# Antibody Fv design against an EndoU domain-containing protein

The target is an EndoU domain-containing protein from Pseudomonadota, possibly a single domain of it.

Target sequence: MVHEVGDIATSPSTKWYAQTGTGGVYTSKGDPAKWVAYEVRDGVRMRVVYQPATGKVITAFPDNAPIPPYKPIK

Starting Fv: VH: EVQLVESGGGLVQPGGSLRLSCAASGFTFSRHNMHWVRQATGKGLEWVSGIQLPDVTLYPDSVKGRFTISRENAKNSLYLQMNSLRAGDTAVYYCARIALFVFFNFYGMDVWGQGTTVTVSS VL: DIQMTQSPSTLSASVGDRVTITCRASQSVGSYLAWYQQKPGKAPKLLIYKASSLQSGVPSRFSGSGSGTEFTLTISSLQPDDFATYYCKQDDKPITFGQGTKVEIK

Structure prediction before any mutation:
């Protein structure tokens, strides 16, 4: 779990999506934006929420629920 | 052994440019957020720039538009391009590594180089 | 920007003294505060992260406490190696350092 989350958060191949804001580092209100990834490790799909402005992982857990239509971070 | 070594400091006139380098060794460079911190003689520490994974760059207002942080993961190198230098930019410049994520905790700047000196003088 | 104010700016102490340094943030930073030690001519060294967690290899006489806007670094029994300047740093927002506290021999 912790190893997989660290790998997802630091991997160059991770596909990030905008959970808050429109794809930037900050929201329009000036709050640190949250980016989300869904990545598979050892057969388990992990949901990871990350703030690029602070370098923090906000939450991470296995999640097989339908993925919301988040906007991709380019 | 984990090590960071800065270079590229020197004497430059106001309005000039310098490019600082930081060579990393002993760890997986591409997996770490990296920052520059400066310190004028007899003064405190001042954050100058950060590059957050995957490729997000951060600057305080005092250097925004003048300084550019970058990295070359293949060369284990961090850079700071400094343009439009002012006397107030005179300082020792340190590169610093942010510790890896564990348990959603912040880990601080756990490895620092020894610094490179930039002097901006007429 | 969050302003970090340390007190005192300079502190004179003797070996064996209990030393307390405070750091105040202009806005809450939660627990996202670190303490650094710097000796003359050397790079800073991380002591405490996330307000109260001791970095590996740092002597147990160092401790940190606080949350929100008020934080304290304590040295329970000052040693000769501890005469240095100490900085707090917040990273809940864009990083800012306190102005430093110099601990000098009395």
């Amino acid at each position: 779990m912790v190893h997989e989350v660290g790998d997802i958060a630091t991997s160059p191949s991770t596909k990030w999506y905008a959970q808050t804001g429109t794809g930037g580092v900050y929201t329009s209100k000036g709050d640190p934006a949250k980016w989300v990834a869904y990545e598979v490790r050892d057969g388990v799909r992990m949901r990871v929420v990350y703030q690029p402005a602070t370098g923090k992982v906000i939450t991470a857990f296995p999640d097989n629920a339908p993925i919301p239509p988040y906007k991709p971070i380019k | 052994e984990v090590q960071l070594v800065e270079s590229g400091g020197g004497l430059v006139q106001p309005g000039g440019s310098l490019r600082l380098s930081c060579a990393a060794s002993g760890f997986t460079f591409s997996r770490h957020n990296m920052h520059w911190v400066r310190q004028a003689t007899g003064k405190g520490l001042e954050w100058v720039s950060g590059i957050q994974l995957p490729d997000v760059t951060l600057y305080p207002d005092s250097v925004k538009g003048r300084f550019t942080i970058s990295r070359e993961n293949a060369k284990n190198s961090l850079y700071l391009q400094m343009n439009s230098l002012r006397a107030g930019d005179t300082a020792v410049y340190y590169c610093a590594r942010i510790a890896l994520f564990v348990f959603f905790n912040f880990y601080g700047m756990d490895v620092w180089g020894q610094g490179t000196t930039v002097t901006v003088s007429s | 920007d969050i302003q970090m104010t340390q007190s005192p700016s300079t502190l004179s102490a003797s070996v064996g003294d209990r030393v307390t340094i405070t750091c105040r943030a202009s806005q809450s930073v939660g627990s996202y505060l670190a303490w650094y030690q710097q000796k003359p001519g050397k790079a800073p060294k991380l002591l405490i992260y996330k307000a109260s967690s001791l970095q590996s290899g740092v002597p147990s006489r160092f401790s940190g406490s606080g949350s929100g806007t008020e934080f304290t670094l304590t040295i329970s029994s000052l040693q000769p190696d501890d005469f240095a300047t100490y900085y707090c740093k917040q990273d809940d927002k864009p990083i800012t350092f306190g102005q430093g506290t110099k601990v000098e021999i009395k």

The site spans a helical stretch including Asp7 and Thr10, strand residues Trp35, Tyr50 and Gly55 to Val57, and loops around Val25 and Pro52 to Thr54. Numbering is sequential along each chain. All structures and binding outcomes here are predictions, with no measurements behind them.

## The target loops and helix

The first mutant combines heavy-chain Q52T and I98H with light-chain D92G and is predicted to bind far more weakly than the start. Glycine cannot keep light-chain Asp92's salt bridge to target Lys56, but no reliable pose emerges, so the cause stays open.

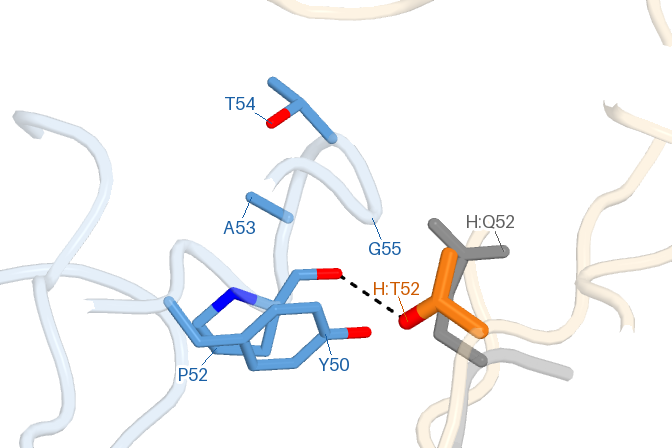
Heavy-chain Q52T beside target Tyr50 and Pro52 to Gly55, with the old side chain gray, the new one orange and target residues blue. In every panel, a dashed line is a polar contact in that particular model; a bond that most other predictions lack is treated as absent in the text.

With heavy-chain A99N and light-chain Q55E and P94G, predicted binding is essentially unchanged. Of the replaced residues, only light-chain Pro94 even grazes the target, at Tyr26. Target Lys56 trades its salt bridge for a hydrogen bond with the light-chain Asp91 backbone.

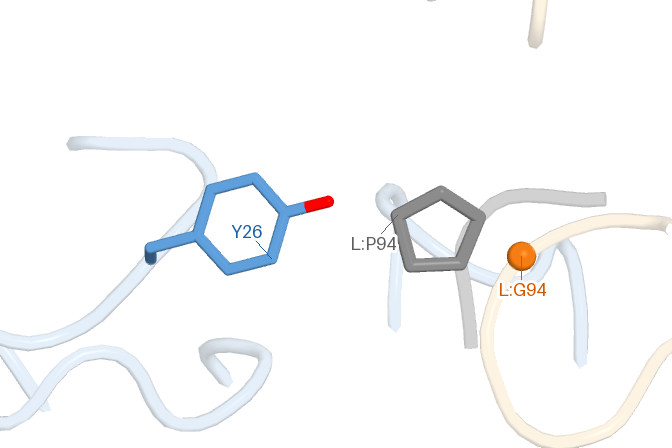
Light-chain P94G near target Tyr26.

Heavy-chain R31D with light-chain D92E is predicted to diminish binding. Heavy-chain Arg31 forms a salt bridge with target Asp7 and hydrogen bonds to that residue's backbone and Thr10. Aspartate loses these and may repel Asp7, whereas the light-chain glutamate keeps the bridge to target Lys56.

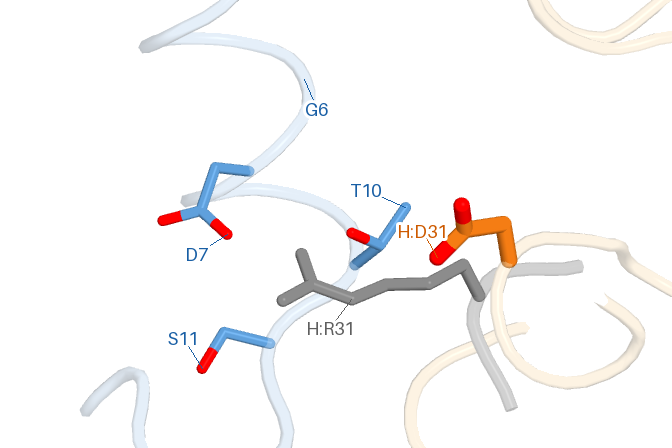
Heavy-chain R31D beside target Asp7, Thr10 and Ser11.

Heavy-chain F103T and F104T with light-chain D91P come out far behind in the prediction. The phenylalanines cover target Val2, Val57 and Ala60. Smaller side chains or a proline-constrained backbone could disturb the fit, but the mutant's pose is too uncertain to tell. The start remains the running best.

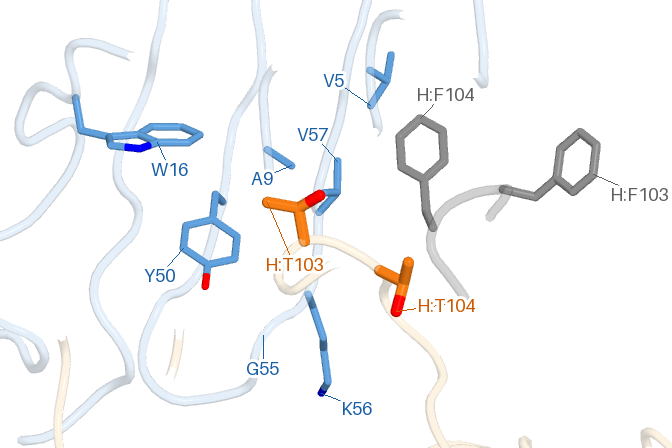
Heavy-chain F103T and F104T, laid onto the earlier pose, near target Val5, Ala9 and Val57.

Heavy-chain Q52H with light-chain S53N is predicted to boost binding greatly, and this mutant becomes the running best. Where glutamine only skims the target, histidine hydrogen bonds to the backbone of target Pro52 and Gly55 and rests against Thr54 and Gly55. Its rigid, polar ring probably suits this turn, and light-chain Asn53 makes no lasting contact, though neither change is tested alone.

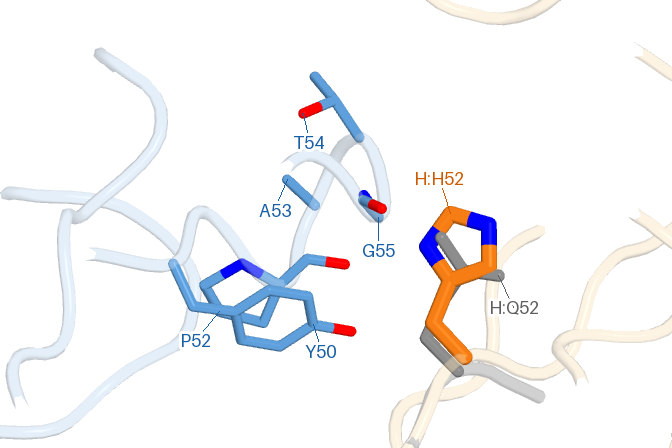
Heavy-chain Q52H beside target Pro52, Thr54 and Gly55.

## Around target Thr10 and Lys56

Predicted binding is sharply reduced by heavy-chain R31L and V56L with light-chain Y32D. Heavy-chain Leu31 touches target Thr10 but cannot pair with Asp7, while heavy-chain Leu56 repeats valine's contacts. Some packing elsewhere disappears, and a new salt bridge from light-chain Asp32 to target Lys56 apparently fails to compensate.

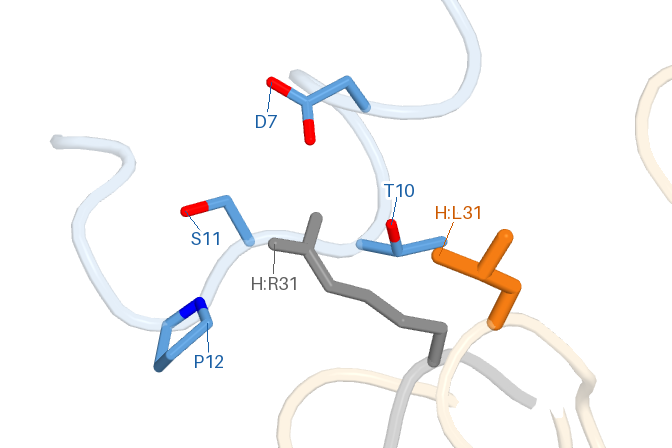
Heavy-chain R31L near target Asp7, Thr10 and Ser11.

The mutant carrying heavy-chain F101K and F104R and light-chain Y32V is predicted to bind more weakly. Neither heavy-chain position holds the target in the running best or the mutant, and valine, like tyrosine, lies against target Lys56. The contacts do not explain the loss.

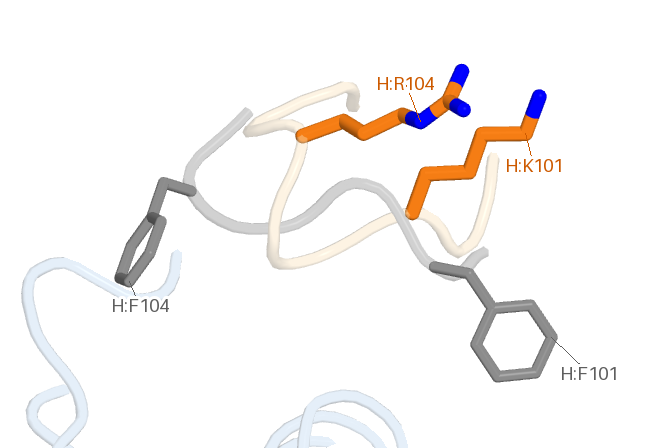
Heavy-chain F101K and F104R, with the old binder laid onto the new pose and no target residue close enough to draw.

Heavy-chain R31T, H52Q and L53Q together fall far behind in the prediction. Threonine gives up the salt bridge to target Asp7, and heavy-chain Gln52 bonds to the backbone of target Pro52 but not Gly55. Heavy-chain Gln53 preserves leucine's contacts, making the other two changes likelier causes.

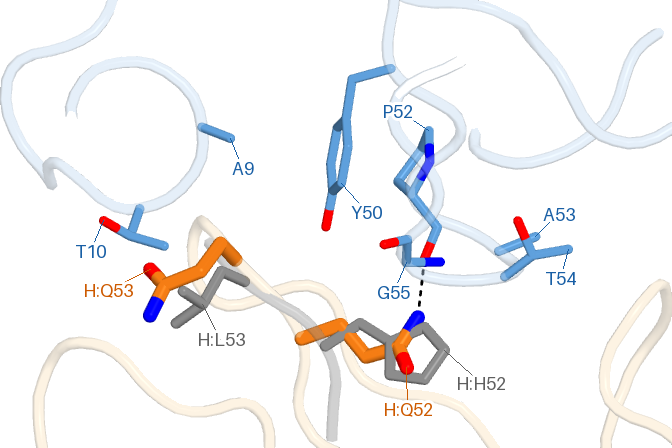
Heavy-chain H52Q and L53Q among target Thr10, Tyr50, Pro52 and Gly55.

With heavy-chain R31H, L53Y and F104V, predicted binding is reduced. Tyrosine packs more broadly than leucine, adding hydrogen bonds to target Trp16 and the Ser11 backbone, and valine meets target Val57. Histidine, however, loses arginine's polar contacts, which may outweigh those gains.

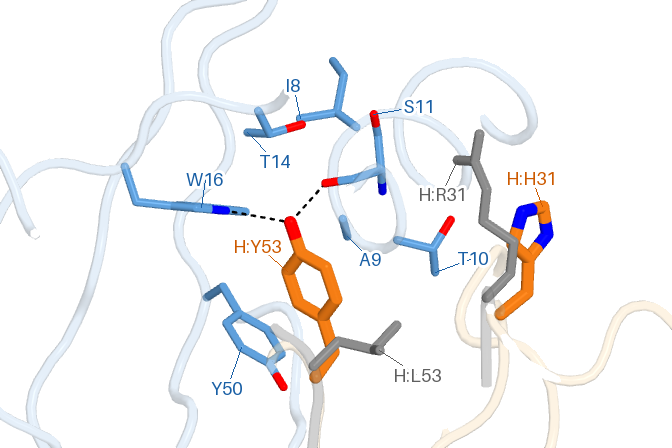
Heavy-chain L53Y and R31H near target Thr10, Ser11, Trp16 and Tyr50.

Combining heavy-chain R31S, L100Y and F101Y is predicted to diminish binding. The tyrosines leave their positions' contacts as they were. Serine still touches target Thr10 but is short and uncharged, so losing the hold on target Asp7 is a plausible cause.

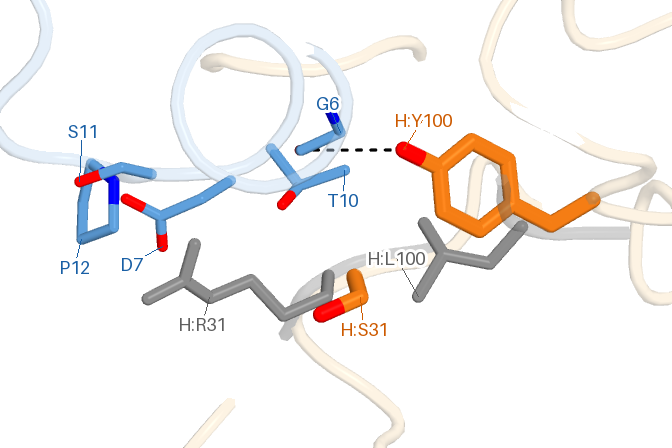
Heavy-chain R31S and L100Y beside target Gly6, Asp7 and Thr10.

## CDR-H3 and its neighbouring loops

Heavy-chain L100N and F103E with light-chain P94L come out ahead in the prediction and are carried forward. Asparagine loosens the contact with target Thr10, glutamate gives up packing against target Val2, Val5 and Ala60, and leucine finds no stable partner. These contacts leave the gain unexplained.

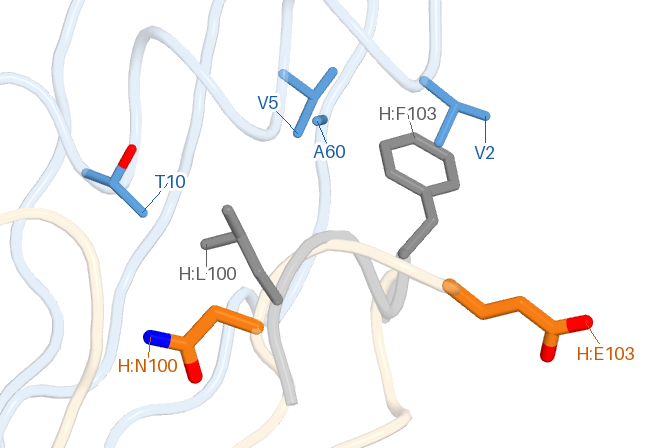
Heavy-chain F103E and L100N with target Val2, Val5, Thr10 and Ala60.

Heavy-chain R31K, H52R and F106D are predicted to diminish binding greatly. Lysine keeps the salt bridge to target Asp7 but loses the hydrogen bond to Thr10. Arginine bonds to the target backbone at Ala53 instead of Pro52 and Gly55, suggesting that a long, flexible side chain fits this turn less well than histidine. Heavy-chain position 106 has no lasting contact either way.

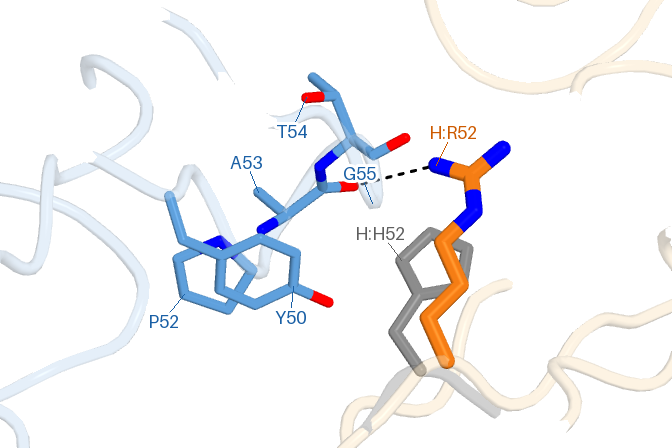
Heavy-chain H52R beside target Pro52, Ala53 and Gly55.

Predicted binding is about level after heavy-chain F101N and N105M with light-chain Y32Q, so the running best stands. Phenylalanine's packing against target Val2 and Gly6 disappears. At target Lys56, a glutamine hydrogen bond replaces tyrosine's packing and heavy-chain Phe106 makes contact, perhaps balancing the loss.

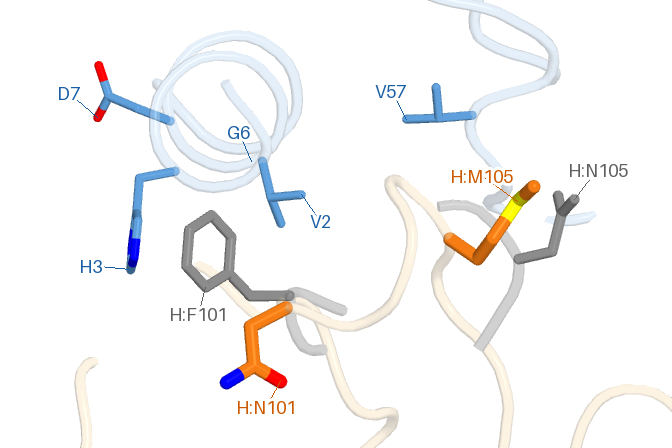
Heavy-chain F101N and N105M near target Val2, Gly6 and Val57.

A mutant with heavy-chain R31Y and light-chain D91Q is predicted to bind much more weakly. Each change removes a salt bridge present in the running best, to target Asp7 and Lys56 respectively. Light-chain Asp92 takes over the pairing with target Lys56, apparently without making up the difference.

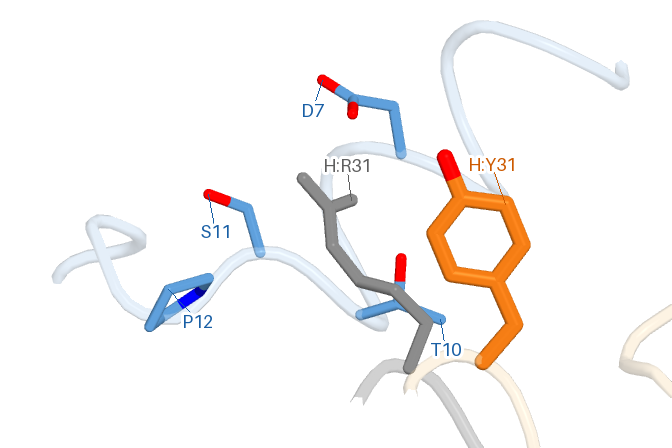
Heavy-chain R31Y beside target Asp7, Thr10 and Ser11.

## The target strands at Tyr50 and Val57

With heavy-chain S30N and L53F and light-chain Y32P, predicted binding is improved, giving a new running best. Phenylalanine keeps leucine's packing against target Thr10 and its backbone hydrogen bond to Tyr50. Asparagine, like serine, only brushes Thr10, and proline makes less contact with target Lys56 than tyrosine does. The phenyl ring may fill space better, but the contacts show no clear cause.

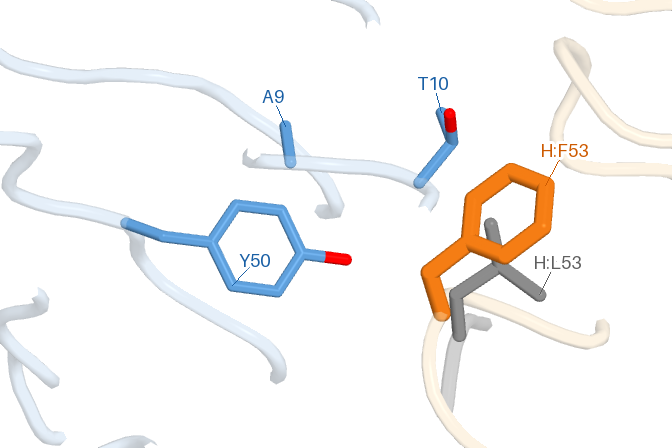
Heavy-chain L53F beside target Ala9, Thr10 and Tyr50.

Heavy-chain Y107K with light-chain D91E leaves predicted binding roughly unchanged and is not kept. Tyrosine's packing against target Lys56 and hydrogen bond to the Val57 backbone vanish, as does aspartate's salt bridge. Heavy-chain Phe101 and Glu103 gain backbone-to-backbone bonds with target Val57, so a rearranged loop may compensate.

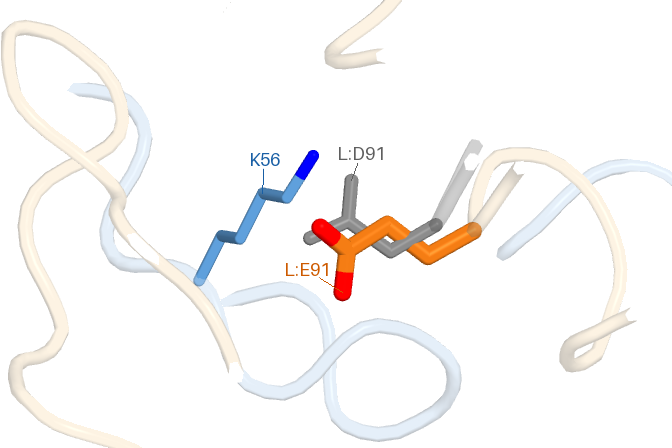
Light-chain D91E near target Lys56.

Heavy-chain N30P, E103L and Y107W come out behind in the prediction. Proline still only grazes target Thr10, and leucine gains packing against Val2. Tryptophan loses tyrosine's hold on target Lys56 and Val57, this time without replacement backbone bonds, which may explain the decline.

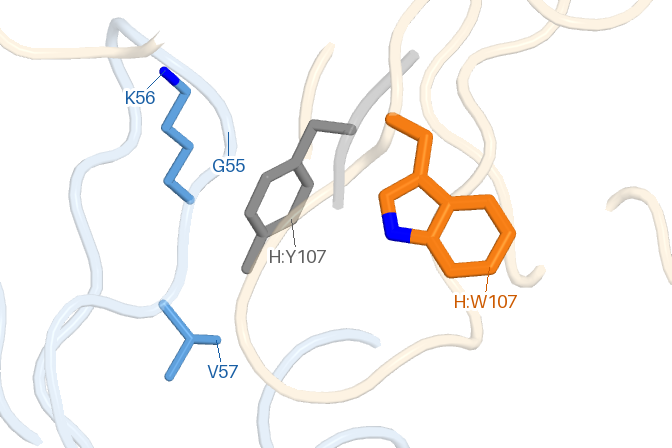
Heavy-chain Y107W near target Gly55, Lys56 and Val57.

## The whole interface

The overall best design carries heavy-chain S30N, Q52H, L53F, L100N and F103E and light-chain Y32P, S53N and P94L. It is predicted to bind far more tightly than the start, through a confidently modelled interface.

Final Fv: VH: EVQLVESGGGLVQPGGSLRLSCAASGFTFNRHNMHWVRQATGKGLEWVSGIHFPDVTLYPDSVKGRFTISRENAKNSLYLQMNSLRAGDTAVYYCARIANFVEFNFYGMDVWGQGTTVTVSS VL: DIQMTQSPSTLSASVGDRVTITCRASQSVGSPLAWYQQKPGKAPKLLIYKASNLQSGVPSRFSGSGSGTEFTLTISSLQPDDFATYYCKQDDKLITFGQGTKVEIK

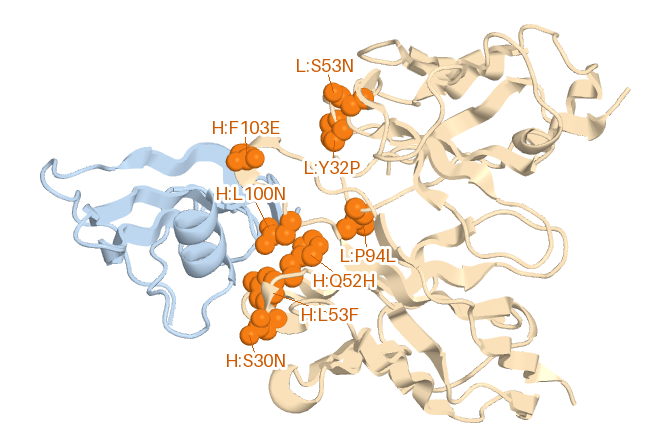
The final complex, with the target pale blue, the binder pale orange and side chains that differ from the start as orange spheres.

The predictions favor arginine at heavy-chain position 31, facing target Asp7 and Thr10, and histidine at heavy-chain position 52, bonding to the backbone of target Pro52 and Gly55. Nonpolar heavy-chain Phe53, Pro54 and Val56 cover target Thr10, Trp35, Val25 and Pro52, and heavy-chain Asn33 adds a hydrogen bond to the target Gly55 backbone. Heavy-chain Tyr107 and acidic light-chain Asp91 hold target Lys56, although that region appears to accept several arrangements.

The changes to avoid are replacements of heavy-chain Arg31, even by lysine, or of heavy-chain His52, and loss of the bond to the target Val57 backbone without a substitute. Extra packing nearby does not rescue predicted binding when the arginine is lost. Because every mutant combines changes, these preferences for single positions remain inferences.